The target is a PepSY domain-containing protein from Cyanophyceae.

Target sequence: MDLIRQFSYFLVGIVLMEMTFTAAIARGNDRDVTPQEQQRIVQTLNAMGCRSFDDAEYDIDKRRFEIDDAVCADGREYEIYLNSDYQVIKKEPED

Starting nanobody, numbered sequentially along the chain: QVQLVESGGGLVQPGRSLRLSCAASGYIFIFYKRAWYRQAPGKQRELVASIGWDGSTKYADSVKGRFTISRDNGKNTVYLQMNSLKPEDTAVYYCNVGKSRYWGQGTQVTVSS

A model of the two together, with the target as the first chain:
């Protein structure tokens, strides 16, 4: 009984801490990408068939790169998100 | 900290040419799309031309065949060659990078007889 209750309070505490932590991180704080980061982003985008973008920033709170209006091989624009290892985590059409 | 400085505007007769320059400082934009916009009195700002990191270009229909955008990454500079100018090209021309984040102060182009 007490061990199960303590485990339940622990799980609730973890969920609350994660939600609080996520909310604080989600306030957003973007920085410009460095020249070295630009080169790595372009390597990933070139491999995807993309040839330009309007902007690239690093979202410090979400720990990901955000690439706006990337023009890719189909001639369409996309929002592209990369993790800190420059792997594509999301690609959304702008249409 | 980031600055974009346009130059090369002026008053010219129809049919003549101008070359605009936009030098960027405070950040390296080698892999960014660079663009020229223009705004005539009483009108909305419109895209004129853009150029991607691979040299790919896009032009407004009204300037195709007459205007050429180019870039010199060694100078962090973008150019707009404007040939066969018409009175309808009269506007303040702005260079842009970073979507809506960075704009130059603008350079006036006036095409009038």
């Amino acid at each position: 009984m007490d061990l199960i209750r303590q485990f339940s309070y622990f799980l609730v505490g973890i969920v609350l801490m994660e939600m609080t932590f996520t909310a604080a991180i989600a306030r957003g704080n973007d920085r410009d990408v460095t020249p070295q980061e630009q080169q790595r982003i372009v390597q990933t985008l070139n491999a995807m068939g993309c040839r330009s973008f309007d902007d690239a920033e690093y979202d410090i709170d979400k720990r990901r790169f955000e690439i706006d209006d990337a023009v890719c091989a189909d001639g369409r624009e996309y929002e592209i998100y990369l993790n800190s290892d420059y792997q594509v985590i999301k690609k959304e059409p702008e249409d | 900290q980031v600055q974009l400085v346009e130059s090369g505007g002026g008053l010219v007769q129809p049919g003549r040419s101008l070359r605009l320059s936009c030098a960027a400082s405070g950040y390296i934009f080698i892999f960014y799309k660079r663009a020229w916009y223009r705004q005539a009195p009483g009108k909305q700002r419109e895209l004129v031309a853009s150029i991607g990191w691979d040299g790919s270009t896009k032009y407004a229909d009204s300037v195709k065949g007459r205007f050429t955008i180019s870039r010199d990454n060694g100078k962090n500079t973008v150019y707009l060659q404007m040939n066969s100018l018409k009175p309808e090209d009269t506007a303040v021309y702005y260079c842009n990078v970073g979507k809506s984040r960075y704009w130059g102060q603008g350079t006036q182009v006036t095409v009038s007889s």

All structures and binding outcomes here are a model's predictions, and none comes from a laboratory measurement.

What happens when the binder's CDR3 takes the mutations K99Q/R101Y? The modelled interface deteriorates sharply. In the starting design, Lys99 forms a salt bridge with target Asp69, and Arg101 pairs with target Asp32, Asp55 and Glu57. Glutamine and tyrosine bring no positive charge to this acidic surface, a likely reason the new design cannot be placed reliably, though the two effects cannot be separated. The starting design remains the incumbent, the best so far.

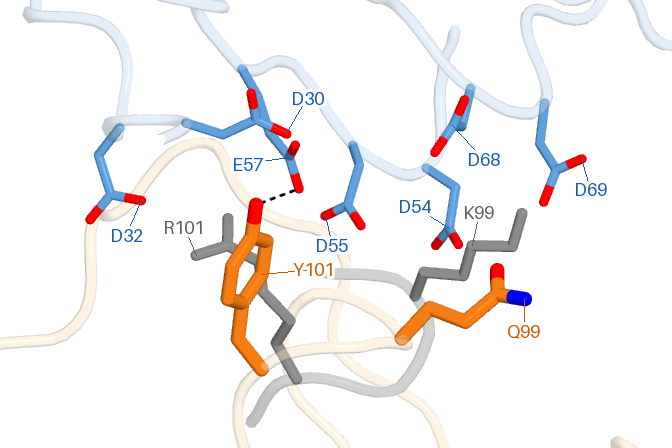
K99Q/R101Y is shown near target Asp32, Asp55, Glu57 and Asp69, with old side chains in gray, new ones in orange and target residues in blue. Here and below, any dashes link polar atoms that lie close in one sampled model; a bond that most other predictions lack is treated as absent in the text.

How does G52F, in CDR2, fare? The modelled interface deteriorates. Binder Gly52 only grazes target Arg51 and Ser52, and with phenylalanine there the binding arrangement becomes uncertain. A large ring may be hard to accommodate in the loop as it stands, next to the binder's bulky Trp53.

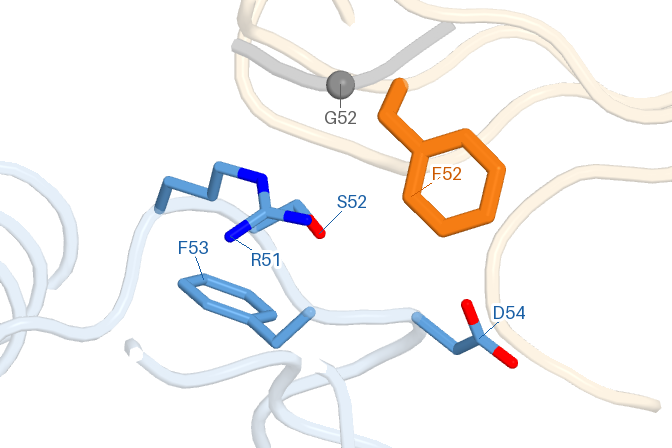
G52F is shown beside target Arg51, Ser52, Phe53 and Asp54.

What does I28M do in CDR1? It leaves the modelled interface essentially unchanged, and the incumbent stays. Isoleucine and methionine both hydrogen-bond to target Gln38 through the backbone, which presumably makes this exchange of side chains easy to tolerate.

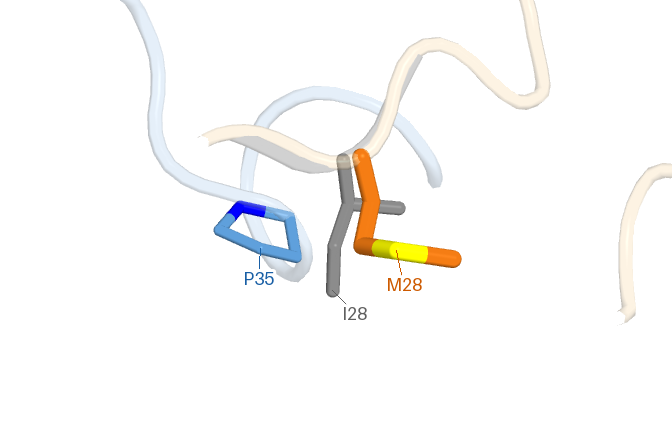
I28M is shown with target Pro35.

And I30L, further along the same loop? Here the modelled interface deteriorates. Binder Ile30 has only a glancing contact with target Gln38, yet the leucine design finds no dependable placement. The contacts do not explain this result.

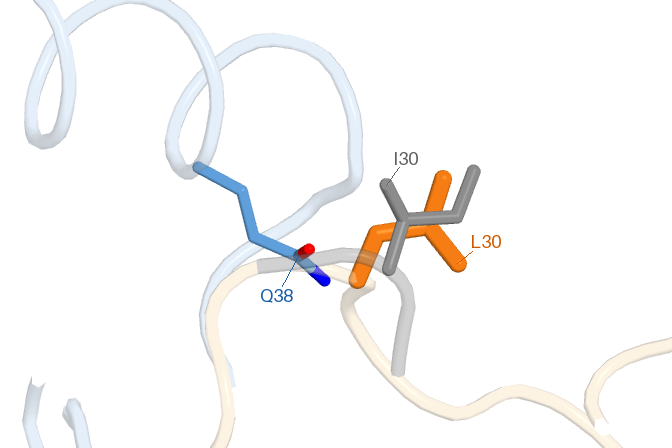
I30L is overlaid on the earlier design's pose, near target Gln38.

What follows from K33L, also in CDR1? The modelled interface deteriorates. Binder Lys33 pairs its backbone with that of target Phe53, while its side chain lies against target Asp54 and forms a salt bridge with it. Leucine could supply the backbone bond but not the charge, which may be why the binder's position is no longer well defined.

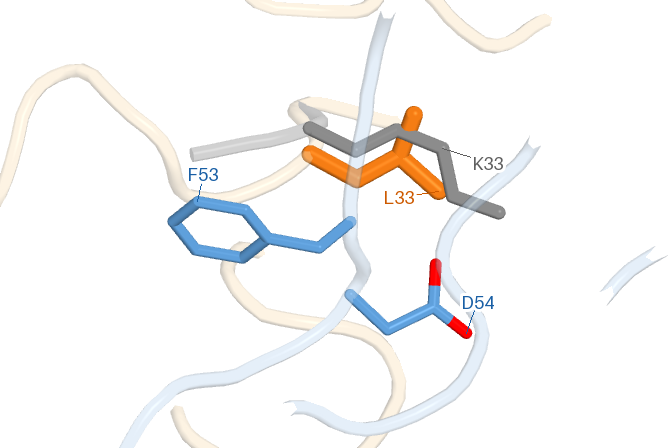
K33L is overlaid on the earlier design's pose, beside target Phe53 and Asp54.

Where does G52D/G98N, spanning CDR2 and CDR3, lead? The modelled interface deteriorates. Binder Gly52 brushes target Arg51 and Ser52, and Gly98 brushes target Asp54 and Asp55. With both replaced, no convincing complex emerges. Glycine needs little room and allows unusual backbone angles, so either mutation might crowd the site or strain its loop.

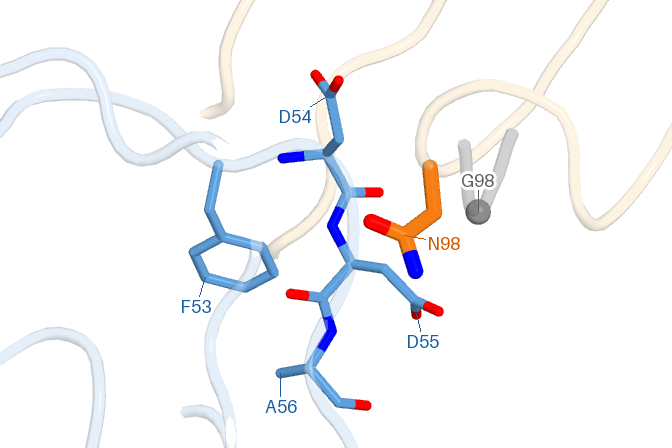
G98N is overlaid on the earlier design's pose, along target Phe53 to Ala56.

What about Y32Q/R101N? With this pair the modelled interface deteriorates. In CDR1, Tyr32 rests against target Gln38, Phe53 and Asp55 and hydrogen-bonds to the backbone of target Ala56, while binder Arg101 serves the acidic cluster. The design gives up both a ring and a charge for neutral amides, and either loss could account for its uncertain placement.

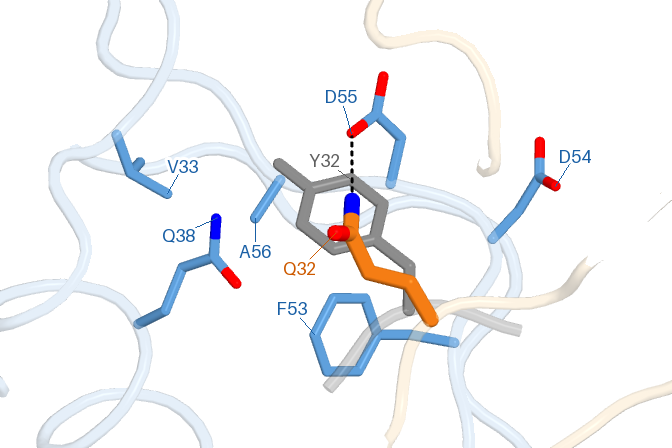
Y32Q is shown among target Gln38, Phe53, Asp55 and Ala56.

How does Y32M do as a single mutation? The modelled interface deteriorates, and the pose is too uncertain to give new contacts. Since binder Arg101 is intact, the cost belongs to position 32. Methionine is hydrophobic, but it apparently cannot stand in for tyrosine's flat ring and hydroxyl.

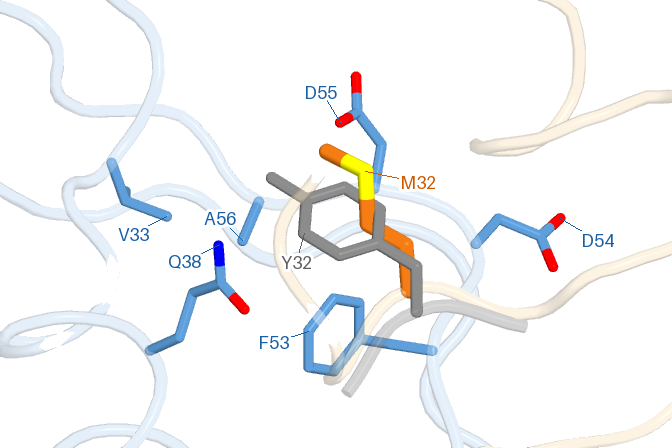
Y32M is overlaid on the earlier design's pose, among target Gln38, Phe53, Asp55 and Ala56.

What comes of W53A, in CDR2? The modelled interface improves greatly, and this design becomes the incumbent. Trp53 covers target Val42, Leu45 and the stretch from Cys50 to Phe53, and hydrogen-bonds to target Asn46. Alanine instead sits against target Ser52 and makes a backbone hydrogen bond to it.

The pose also shifts. Binder Tyr27 moves its packing from target Asp32 to Gln38. Binder Phe31 leaves target Gln38 and Gln39 to lie against Val42, Leu45, Arg51, Ser52 and Phe53, pairing its backbone with that of Phe53. It thus inherits much of the tryptophan's patch. For all its contacts, the tryptophan seems to obstruct a better fit along the target's strand.

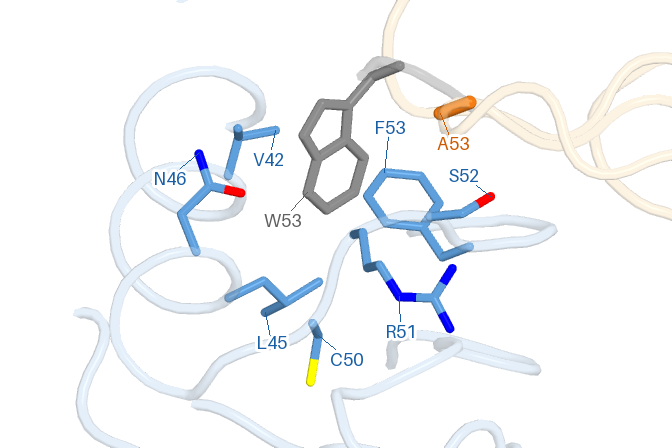
W53A is shown with target Val42, Leu45, Asn46, Ser52 and Phe53.

With Ala53 carried forward, what does F31Y/D54V do? The modelled interface deteriorates markedly. Binder Tyr31 keeps the backbone bond to target Phe53 but gives up target Leu45, Arg51 and Ser52 for Gln38. In CDR2, Val54 leans on target Arg51, which the aspartate hardly reaches, and binder Ala53 loses its bond to target Ser52. The fit along the strand appears to loosen, and either mutation could contribute.

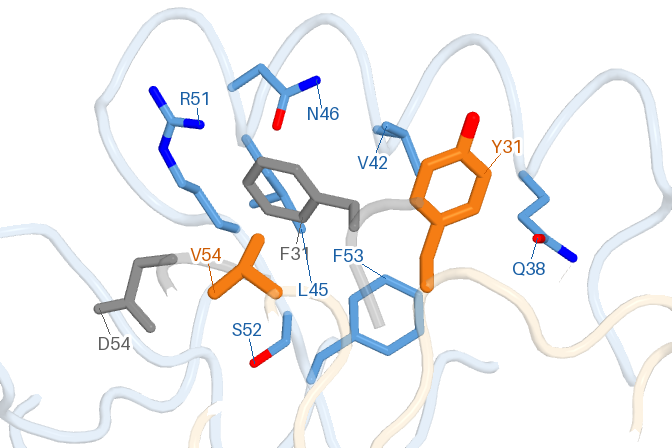
F31Y/D54V is shown with target Gln38, Val42, Leu45, Arg51 and Phe53.

What is the effect of G98K, in CDR3? The modelled interface deteriorates severely. Where glycine makes scant contact, lysine forms salt bridges with target Asp32 and Asp55 and hydrogen-bonds to the backbone of target Ala56. But binder Arg101 loses its bridge to target Asp55, Lys99 its bridge to target Asp69, and Ile28 its bond to target Gln38. The added charge seems to compete for partners that its neighbours already serve.

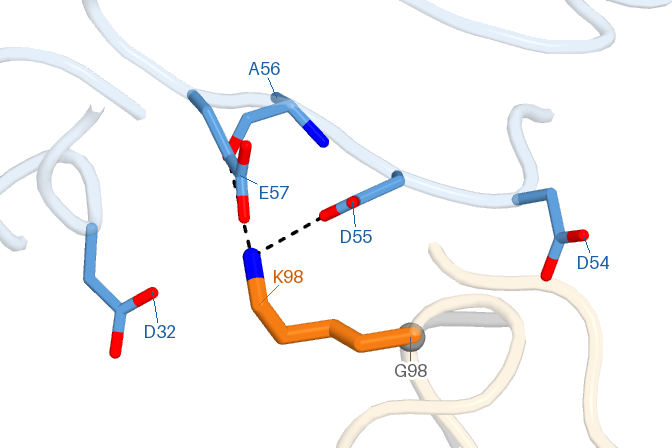
G98K is shown facing target Asp32, Asp55, Ala56 and Glu57.

How does G52F/R101K turn out? The modelled interface improves, and both mutations join W53A in a new incumbent. Binder Phe52 lies against target Ser52 and Val71, where glycine only skims Ser52. Lys101 keeps arginine's salt bridges to target Asp32, Asp55 and Glu57, though not its packing against Glu57. Elsewhere, binder Ser56 gains a hydrogen bond to target Arg51, and binder Tyr32 takes over from Tyr27 in packing against target Gln38.

Recall that G52F alone sets the starting design back. Removing Trp53 may make room for the ring, but R101K arrives with it here, so neither mutation can claim the gain alone.

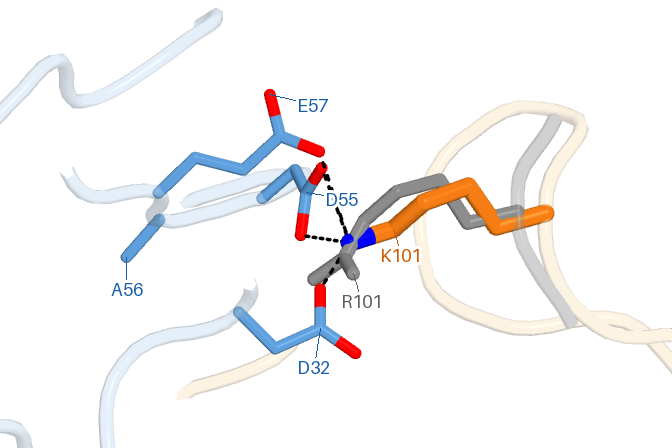
R101K is shown with target Asp32, Asp55, Ala56 and Glu57.

What does F31Y/D54V do to this incumbent? The modelled interface deteriorates. Binder Tyr31 again trades target Leu45, Arg51 and Ser52 for Gln38, and Ala53 again loses its bond to target Ser52. Binder Val54 touches target Arg51 but cannot keep the salt bridge that aspartate now makes there. Binder Lys58 gains a bridge to target Glu77, while Lys101 comes close to target Arg27, a like charge that may repel it.

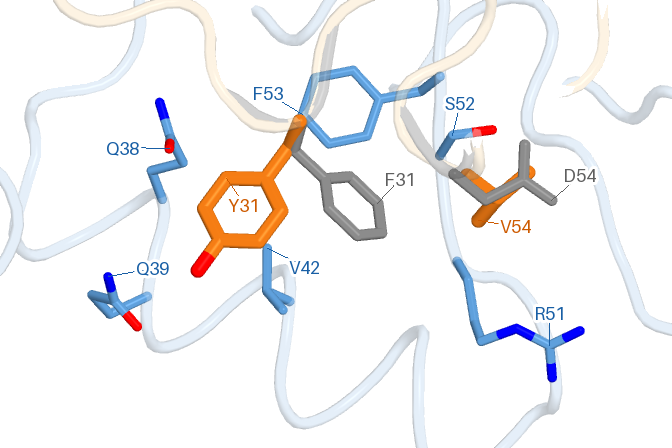
F31Y/D54V is shown near target Gln38, Val42, Arg51 and Phe53, with the old binder overlaid on the new pose.

And the combination D54V/G98K? The modelled interface deteriorates steeply. Binder Val54 contacts target Arg51 and Val71 but forfeits the salt bridge, while Lys98 again engages target Asp32, Asp55 and Ala56. Binder Phe31, though unmutated, loses target Leu45 and Arg51. The new contacts appear to come at the expense of established ones, as with G98K alone.

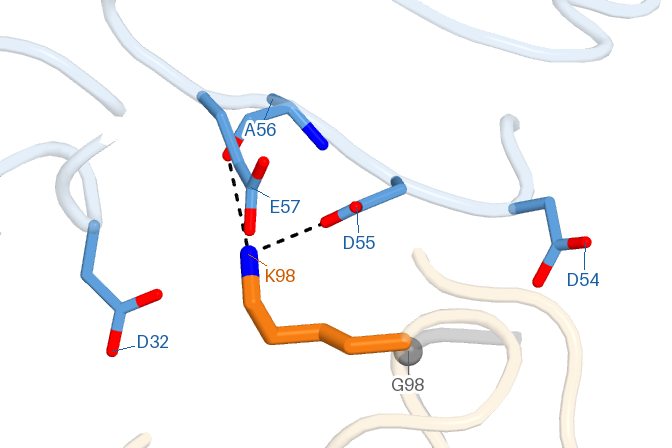
G98K is shown beside target Asp32 and Asp54 to Glu57.

What results from F31Y/G98K? The modelled interface deteriorates by a wide margin. Binder Lys98 now bridges to target Asp32, Asp55 and Glu57, but Tyr31 rests only on target Val42 and Phe53, without the backbone pairing. Target Arg51 also loses its salt bridge to binder Asp54 and its hydrogen bond to binder Ser56. Extra charge pairing apparently cannot make up for these losses.

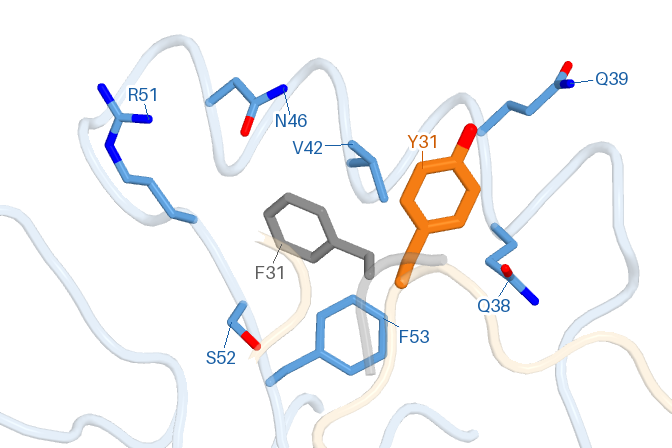
F31Y is shown with target Gln38, Val42, Arg51 and Phe53.

How does a design with F31Y/A53G compare? Its modelled interface deteriorates greatly. Binder Tyr31 keeps the phenylalanine's contacts except for target Leu45. Binder Gly53 keeps the backbone bond to target Ser52 but has no methyl group to press against it, and Ser56 loses its bond to target Arg51. These modest changes only partly explain so large a setback.

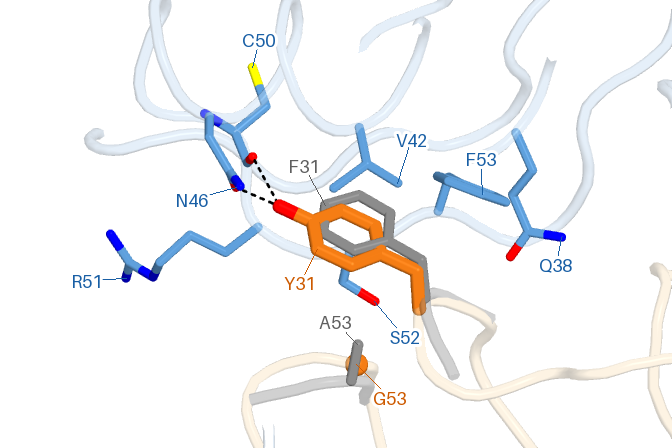
F31Y/A53G is shown near target Val42, Arg51, Ser52 and Phe53, with the old binder overlaid on the new pose.

What happens with Y27W/S56Q, in CDR1 and CDR2? The modelled interface deteriorates. Binder Tyr27 hydrogen-bonds to target Gln38 and the backbone of target Val33, whereas tryptophan simply lies against target Pro35 and Gln38. Binder Gln56 bonds to the backbone of target Gly75 in place of serine's partner, Arg51. Some contacts appear elsewhere, but binder Ile28 loses its bond to target Gln38. The lost hydrogen bonds plausibly outweigh the gains, though each mutation's share is unknown.

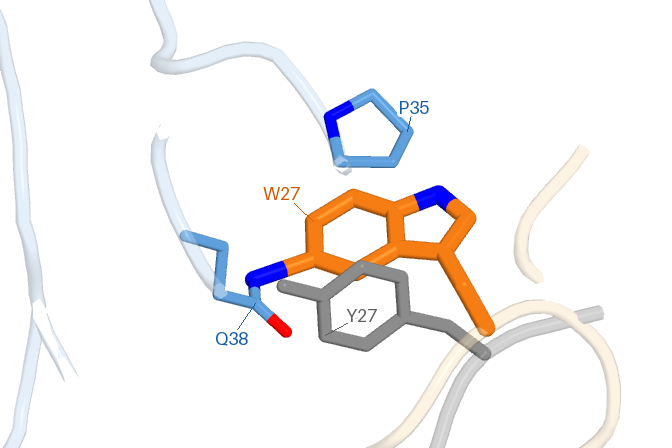
Y27W is shown beside target Pro35 and Gln38, with the old binder overlaid on the new pose.

What does F31Y do by itself? The modelled interface deteriorates sharply. Binder Tyr31 touches target Gln38, Val42 and Phe53, but loses target Leu45, Arg51 and Ser52 along with the backbone pairing. Tyrosine here misses Leu45 in every design that carries it, which suggests that its hydroxyl fits poorly into this hydrophobic patch. F31Y/D54V costs the same incumbent less, so D54V may not be harmful in itself.

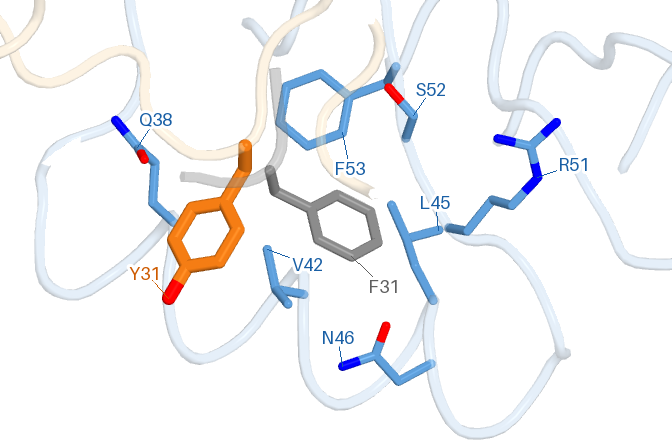
F31Y is shown among target Gln38, Val42, Leu45, Arg51, Ser52 and Phe53.

The best design overall carries G52F/W53A/R101K. Its modelled interface improves greatly on that of the starting design and is predicted with moderate confidence.

Final sequence: QVQLVESGGGLVQPGRSLRLSCAASGYIFIFYKRAWYRQAPGKQRELVASIFADGSTKYADSVKGRFTISRDNGKNTVYLQMNSLKPEDTAVYYCNVGKSKYWGQGTQVTVSS

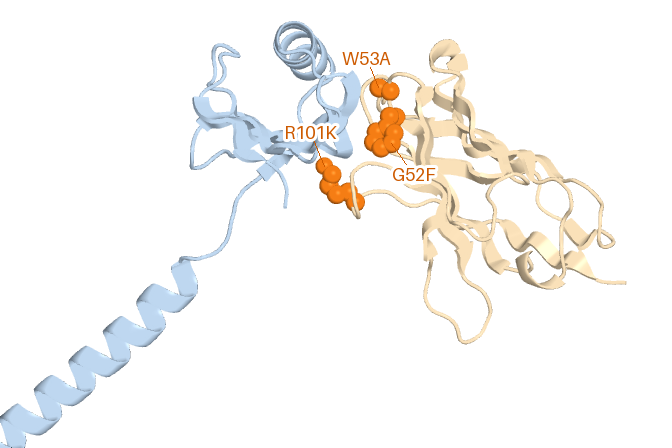
The whole final complex is shown with the target in pale blue, the binder in pale orange and the side chains of G52F/W53A/R101K as orange spheres.

So what does this target want from a binder? The predictions favor a close fit along the target strand around Ser52 and Phe53, held by backbone hydrogen bonds from binder positions 31, 33 and 53. They favor phenylalanine at 31, reaching target Val42 and Leu45, and a small alanine at 53. Beside that alanine, and together with R101K, a phenylalanine at 52 can reach target Val71. Binder Tyr27 and Tyr32 supply hydrogen bonding and ring packing around target Gln38, and binder Asp54 and Ser56 give target Arg51 polar partners, although their separate value is untested.

For the acidic surface, the predictions favor well-placed positive charges: binder Lys33 for target Asp54, Lys99 for target Asp69, and lysine or arginine at 101 for target Asp32, Asp55 and Glu57. They disfavor designs that remove these charges or add a competing lysine in place of binder Gly98, as well as those with tryptophan at 53, no ring at 32, or a hydroxyl on the ring at 31.